The nanobody in this walk-through covers a patch of helices and loops on a BTB domain-containing protein from Clonostachys chloroleuca. The patch is rich in acidic side chains, with tyrosines and small hydrophobic residues among them. All structures and binding effects here are predictions, and none has been measured.

Target sequence, possibly one domain of the protein: MEAAFFGNCKEAVHAHLHTEEYEPAVIEAMLEYLYTDTYTCSDSTASQAIFHMDVNAVADYYLIDGLLKLSEDNLGNFLNALTQAEQLPVIIKAATEKQVDRKLQSLVASASARLMESLVDNPDFTSLDLPNGFRNLIFQACASRIAHMKSATVEVQAKLDASLQPCNWALREHRLPEREKRLALRRHGF

Starting nanobody: QVQLQESGGGLVQPGGSLRLSCAASGSISSIKHMGWYRQVPGKERELVATILGESLKIFADSARGRFTISRGNAKNTVYLQMNNLKPEDTAVYYCWSKGPGRDGVETWGQGTQVTVSS

Backbone model:
Amino acid sequence: MEAAFFGNCKEAVHAHLHTEEYEPAVIEAMLEYLYTDTYTCSDSTASQAIFHMDVNAVADYYLIDGLLKLSEDNLGNFLNALTQAEQLPVIIKAATEKQVDRKLQSLVASASARLMESLVDNPDFTSLDLPNGFRNLIFQACASRIAHMKSATVEVQAKLDASLQPCNWALREHRLPEREKRLALRRHGF
Amino acid sequence: QVQLQESGGGLVQPGGSLRLSCAASGSISSIKHMGWYRQVPGKERELVATILGESLKIFADSARGRFTISRGNAKNTVYLQMNNLKPEDTAVYYCWSKGPGRDGVETWGQGTQVTVSS
Repeated sequence: MEAAFFGNCKEAVHAHLHTEEYEPAVIEAMLEYLYTDTYTCSDSTASQAIFHMDVNAVADYYLIDGLLKLSEDNLGNFLNALTQAEQLPVIIKAATEKQVDRKLQSLVASASARLMESLVDNPDFTSLDLPNGFRNLIFQACASRIAHMKSATVEVQAKLDASLQPCNWALREHRLPEREKRLALRRHGF
Repeated sequence: QVQLQESGGGLVQPGGSLRLSCAASGSISSIKHMGWYRQVPGKERELVATILGESLKIFADSARGRFTISRGNAKNTVYLQMNNLKPEDTAVYYCWSKGPGRDGVETWGQGTQVTVSS
């Protein structure tokens, strides 16, 4: 049977799966989705991210667009909730070895960039042999993070400068030379 | 363009084993799924086994427990190990590959004959 199975007919997909061997948990999640429009995963570790990648692969194979989108969202939500880099090397390894779609790779790269300060010191990460394409996604995500941080810094500086306008007026009333006023502000990080 | 080349078919006695190999060439980075289908004359081509990405496997009931599927180290090769072969397994076996999504390139090999008879 071709991978272009009739993904819009829940009953036909369900009947077809009864005649084929399945990976139990992932296929059960697909069946849950076809009947309830969602699926659940109780694991809170890196195994959950890998599970969503497998559900995404099954959704791609059977052309179930709603499940493809849902598994992408679930992976993104899990990754966005990570506060520690310890789980990322396993997730990165899985994403590259499973050859997940560009969207999923971008989600993993963005999470990697967000936690990069901890990740670069992790031996499990530094020992990975990453494909060039995925490595470039990480570089791009890091560059985007740096650009965002620079823009945020510029915005904070602009707000600080605006709040210091009364101080500039007060420094003028004490008759300080303008050059010395500016140097004093710069020395204090303004 | 993806090209698929099968090998390993042949004549075997009932209960015997064969290992089919399929090597992909060309635009292999575009391949997401690989697998094996078979066709008996007068019947439609049917799934034997697929491997989704590198590890998630789907088998037809007729293959379950007797066949295994794997991808090679370079991920451009897929293998089908067929054990305990039966006369019902006699067919032309086709390697299959697919890129991601509805627009993913689907490619078929030319097929290799597997014949199981005493």

Residues are numbered sequentially along each chain, without an antibody numbering scheme. At the start, binder H33, T50, L52, I58 and W96 gather around target Y61, while CDR3 reaches target D60, L63 and D65. Each design makes one edit to the parent, the best binder so far.

## Design 1: R102H

R102H, in CDR3, leaves predicted binding about the same. The arginine packs on target L63, hydrogen-bonds to its backbone and forms a salt bridge with target D65. Histidine packs on both residues and hydrogen-bonds to D65, which seems to compensate. The parent keeps R102.

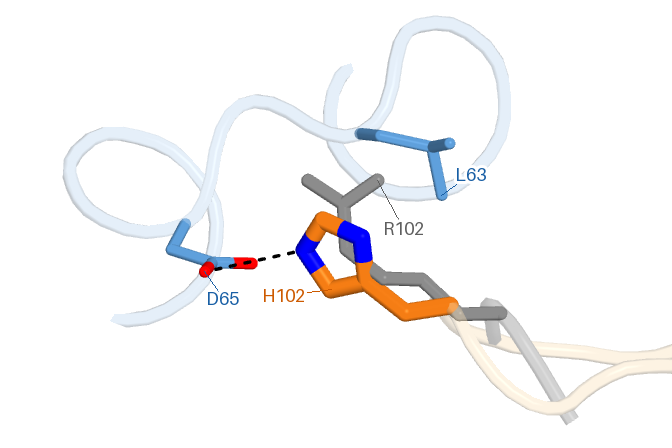
R102H beside target L63 and D65, with the old side chain gray, the new one orange and target residues blue. Here and below, any dashes link polar atoms that lie close in one sampled model; the text goes by what most predictions agree on, which may be fewer bonds.

## Design 2: R102N

With R102N, the nanobody is a much poorer predicted binder and has no reliable placement on the target. Asparagine is short and neutral, and may be unable to replace the arginine's contacts with target L63 and D65.

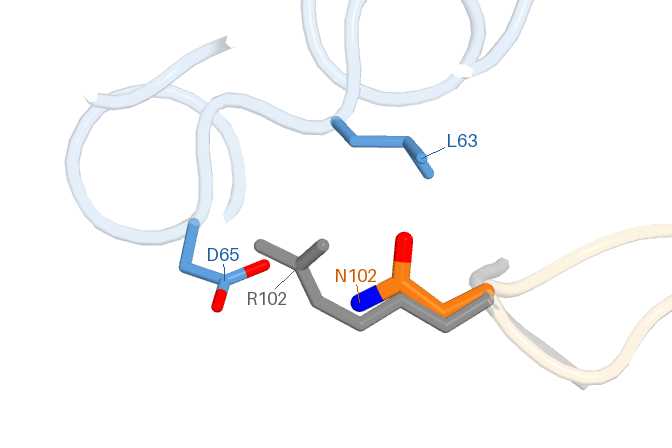
R102N overlaid on the parent's pose, near target L63 and D65.

## Design 3: S55A

The CDR2 edit S55A is computed to be strongly unfavorable. Alanine lacks the hydroxyl with which serine can hydrogen-bond to target K98. Losing that bond may matter, though the modelled complex is too uncertain to tell.

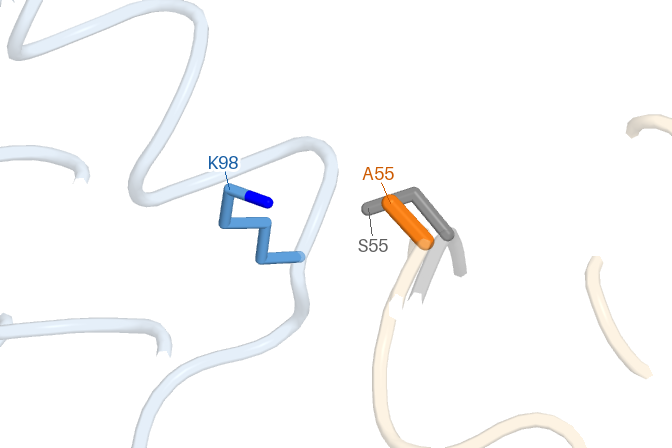
S55A overlaid on the parent's pose, near target K98.

## Design 4: K32R

K32R, in CDR1, gives a better predicted binder. Lysine forms a salt bridge with target D101. Arginine instead pairs with target D60, hydrogen-bonds to target N56 and packs against both and the neighboring A57. Its broad guanidinium group can engage several partners at once, which probably explains the gain. This design becomes the parent.

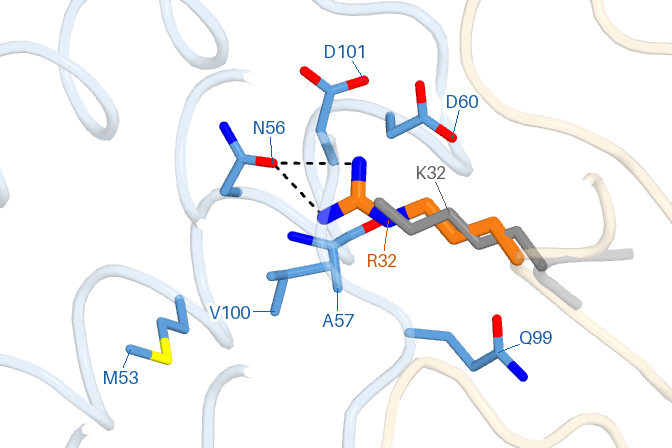
K32R with target N56, A57, D60 and D101.

## Design 5: R102S

Serine at CDR3 position 102, R102S, makes a far poorer predicted binder. It only grazes target L63, and the hydrogen bond there and the salt bridge to target D65 are gone. Binder F59 also stops packing on target E21. Serine appears too short for this site.

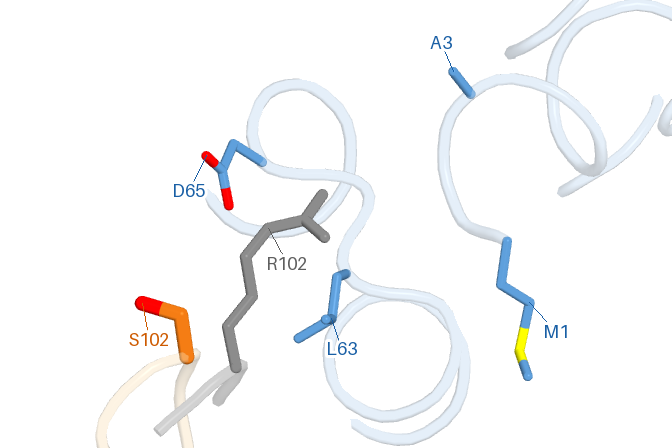
R102S with target L63 and D65.

## Design 6: G101P

G101P is computed to be highly unfavorable, and the complex becomes uncertain. This CDR3 glycine makes a backbone hydrogen bond to target D60. Proline has no amide hydrogen to donate and stiffens the loop, and either change could disrupt that bond.

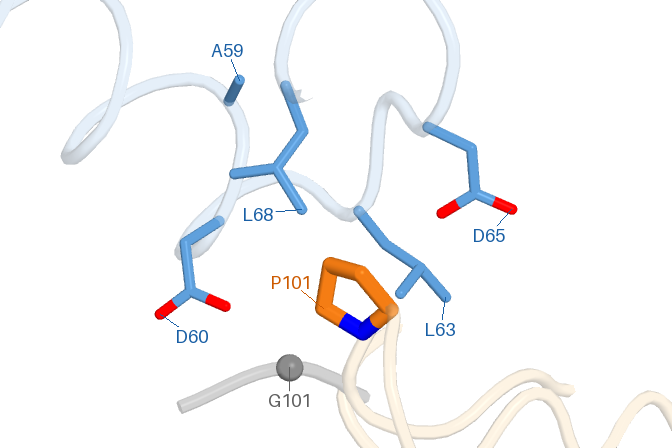
G101P near target D60, L63 and D65.

## Design 7: F59H

Predicted binding hardly moves with F59H in CDR2. Both residues pack on target E21 and form a backbone-to-backbone hydrogen bond with it, which needs no particular side chain. Histidine adds another hydrogen bond to E21 without evident benefit, so F59 stays.

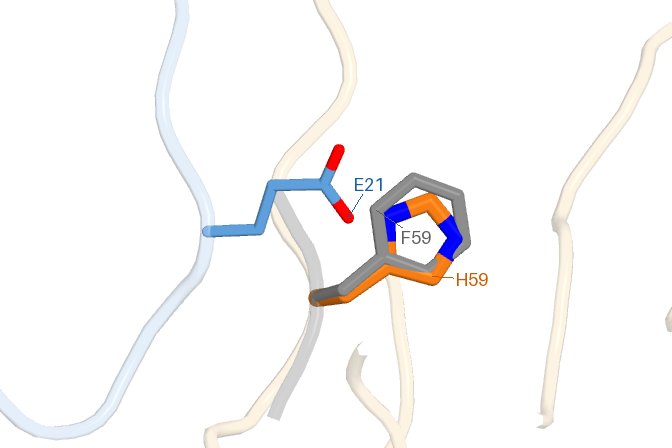
F59H beside target E21.

## Design 8: R102W

R102W yields a much poorer predicted binder. Despite its size, tryptophan makes only glancing contact with target L63 and loses the link to target D65. Bulk alone apparently cannot replace a well-placed polar group here.

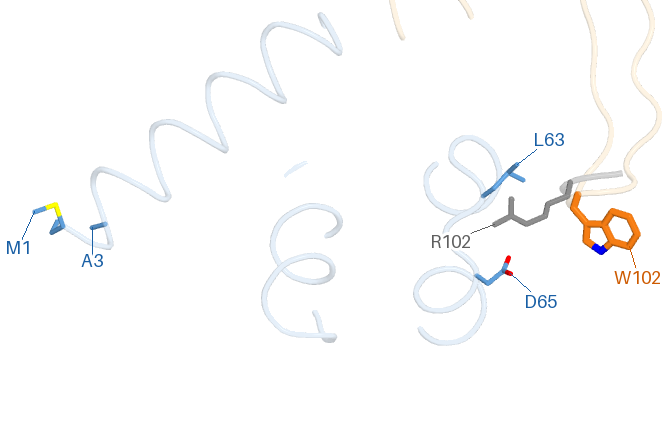
R102W with target L63 and D65.

## Design 9: I31N

In CDR1, I31N is computed to be strongly unfavorable, leaving no dependable pose. The isoleucine only brushes target Q99, so its contacts do not explain the result. It may help shape the loop that carries binder R32.

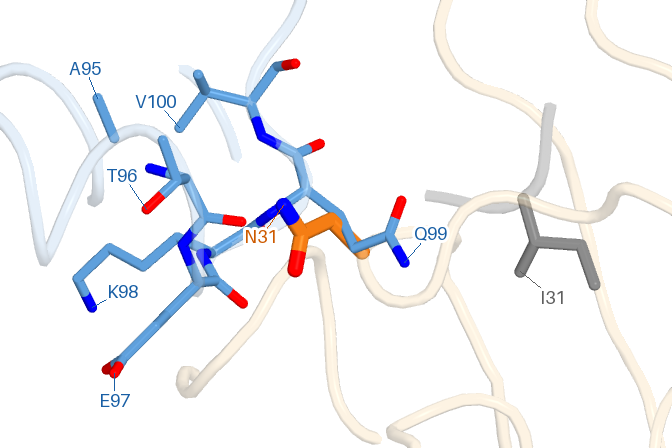
I31N overlaid on the parent's pose, near target K98, Q99 and V100.

## Design 10: G101R

The CDR3 edit G101R is computed to be favorable. Arginine keeps the backbone hydrogen bond to target D60, packs on target L68 and forms salt bridges with target E72 and D101. A long, positive side chain seems well suited to reaching these acids. Elsewhere, a close approach of like charges between binder E54 and target E97 disappears. The new parent carries K32R and G101R.

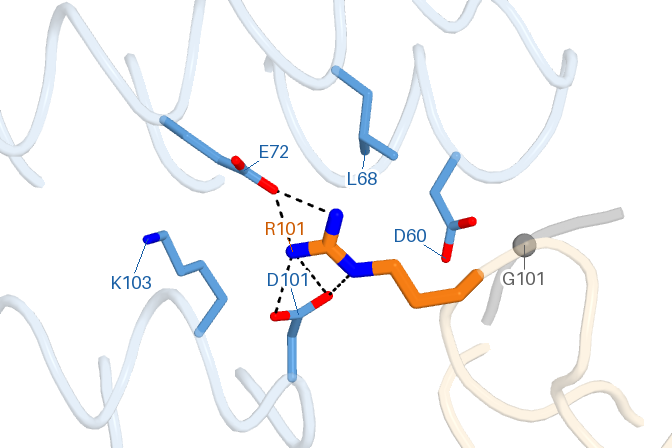
G101R with target D60, L68, E72 and D101.

## Design 11: I58L

I58L produces a far poorer predicted binder, with no trustworthy pose. In the parent, this CDR2 isoleucine packs on target L17. Leucine is the same size but branches farther from the backbone, so shape may matter more here than hydrophobicity alone.

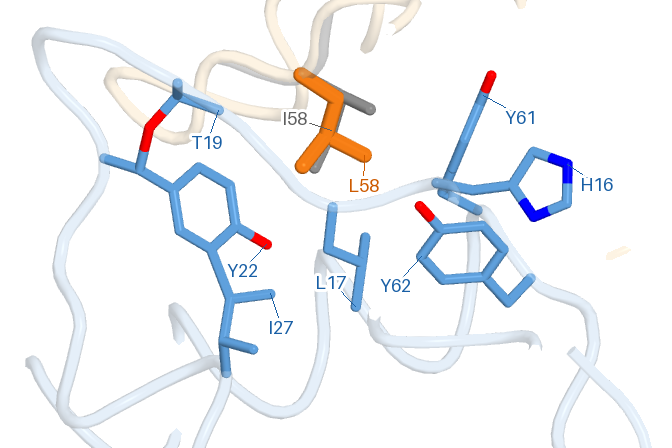
I58L overlaid on the parent's pose, near target L17, Y61 and Y62.

## Design 12: R102H

On the current parent, R102H is computed to be strongly unfavorable. Histidine now holds no lasting contact with the target, whereas arginine engages target L63 and D65. The same edit was neutral before K32R and G101R, so tolerance of an edit can depend on the rest of the binder.

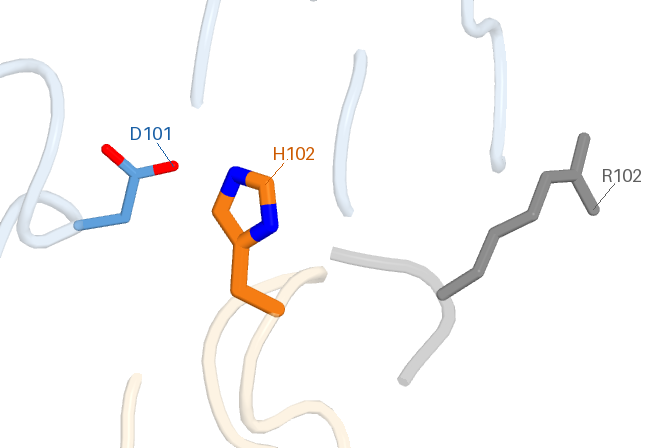
R102H with the old binder overlaid on the new pose, near target D101.

## Design 13: G53T

G53T, in CDR2, is about neutral for predicted binding. Glycine skims target K98, and threonine adds only faint contact with target D54 and A57. Meanwhile, binder R32 and H33 stop packing on target N56 and A57, respectively, and binder Y37 loses its hydrogen bond to target Y61. The edit is not kept.

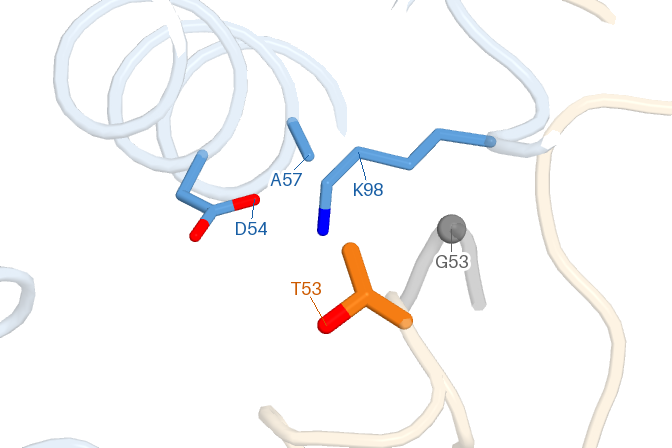
G53T with target D54, A57 and K98.

## Design 14: R32I

The design carrying R32I is a much poorer predicted binder and cannot be placed with confidence. Isoleucine can form neither the arginine's salt bridge to target D60 nor its hydrogen bond to target N56. This CDR1 position seems to need a long, charged side chain.

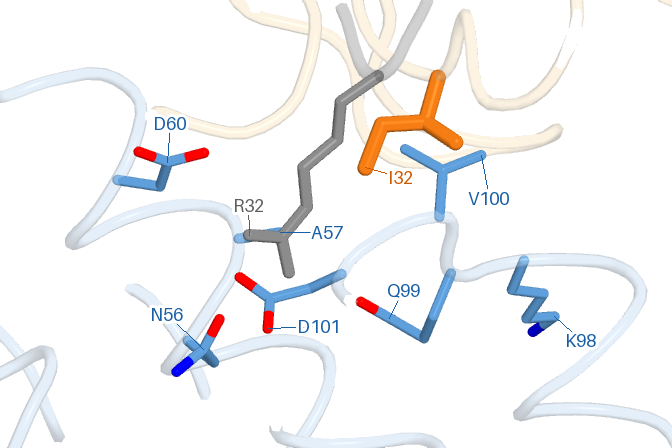
R32I overlaid on the parent's pose, near target N56, A57 and D60.

## Design 15: I28T

I28T makes little difference to predicted binding. Neither residue at this CDR1 position touches the target consistently. Packing of binder R32 on target D60 and binder H33 on target Y61 is lost, without apparent cost. The parent retains I28.

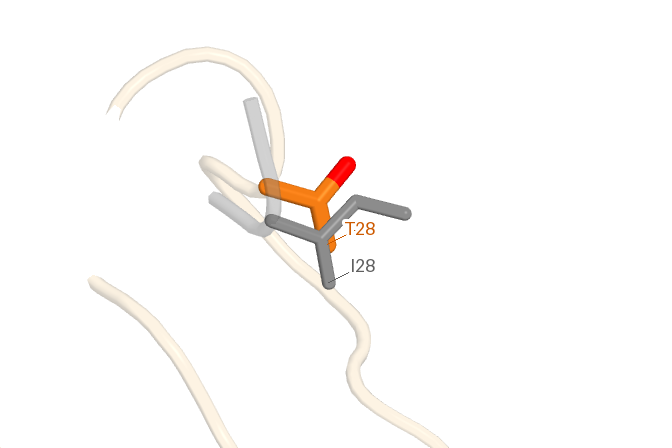
I28T, with no target residue close enough to be drawn.

## Design 16: L52F

Enlarging a CDR2 side chain through L52F is computed to be highly unfavorable, and no convincing pose emerges. Leucine packs on target V58 and Y61, where a larger, rigid ring may not fit.

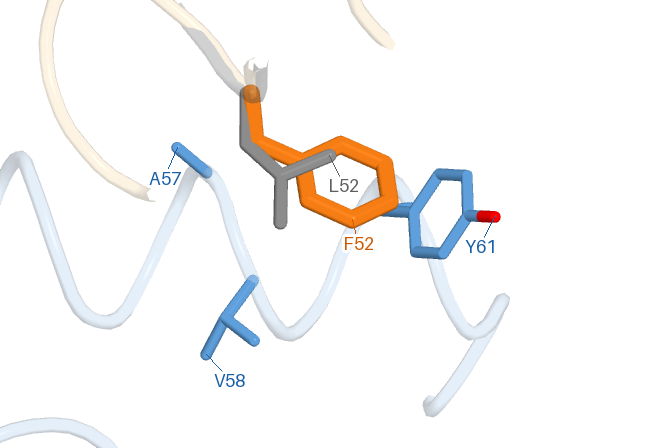
L52F overlaid on the parent's pose, near target A57, V58 and Y61.

## Design 17: R101N

R101N gives a poorer predicted binder. Asparagine preserves the backbone hydrogen bond to target D60 but loses the packing on target L68 and the salt bridges to target E72 and D101. This supports the inference that arginine's reach and charge account for its advantage.

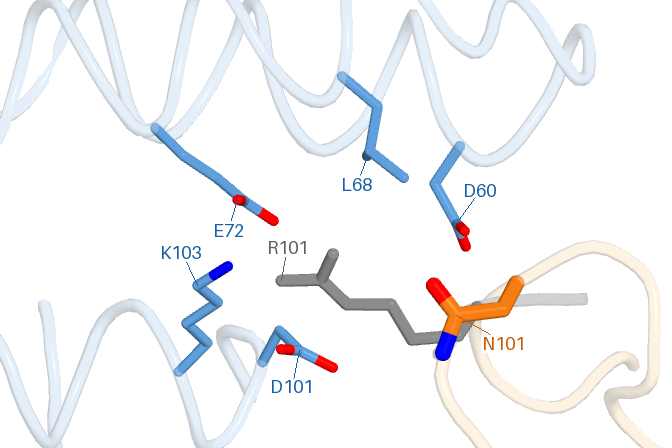
R101N with target D60, L68, E72 and D101.

## Design 18: K57P

K57P, in CDR2, is computed to be strongly unfavorable, with the binder's position left uncertain. Lysine packs on target E21 and forms a salt bridge with it. Proline removes the charge and may distort the backbone, and this design cannot separate the two effects.

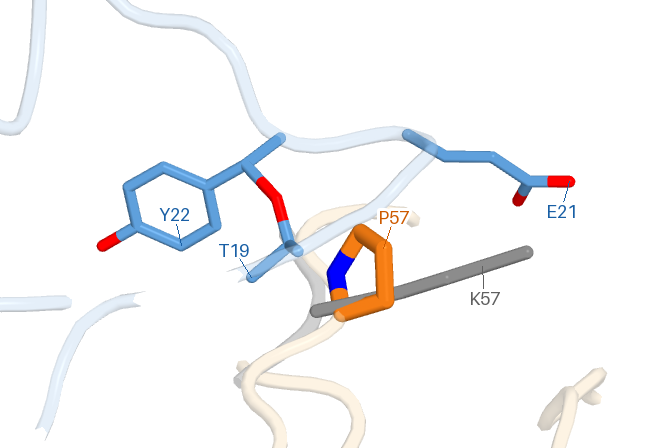
K57P overlaid on the parent's pose, near target T19, E21 and Y22.

## What the target wants

The best design overall carries K32R and G101R. It is a far better predicted binder than the start, although its modelled interface is only moderately confident.

Final sequence: QVQLQESGGGLVQPGGSLRLSCAASGSISSIRHMGWYRQVPGKERELVATILGESLKIFADSARGRFTISRGNAKNTVYLQMNNLKPEDTAVYYCWSKGPRRDGVETWGQGTQVTVSS

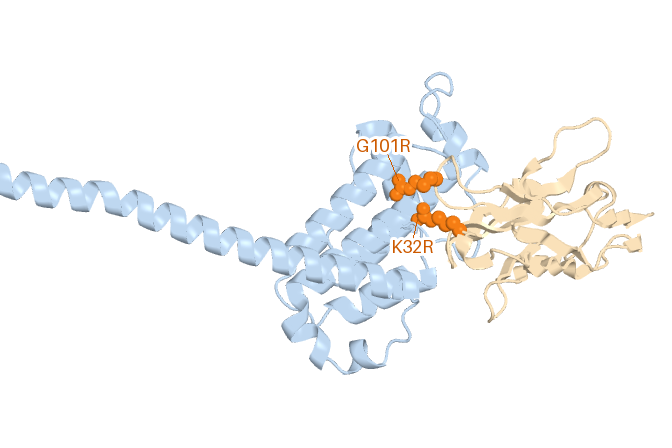
The final complex, with the target pale blue, the binder pale orange and the side chains from K32R and G101R as orange spheres.

The predictions favor long, positive side chains facing the target's acids. Binder R32 pairs with target D60, binder R101 with target E72 and D101, and binder R102 with target D65. Binder K57 supplies a similar pairing with target E21.

Around target Y61, the modelled interface rests on binder H33, Y37, T50, L52 and W96, though only L52 was varied. The predictions favor keeping the exact hydrophobic shapes of binder L52 and I58, along with S55 and I31, whose roles are less clear. Binder positions 28, 53 and 59 each tolerate the one edit tried, without gain.

They argue against proline at binder positions 57 and 101, extra bulk at 52, and uncharged replacements for the three arginines.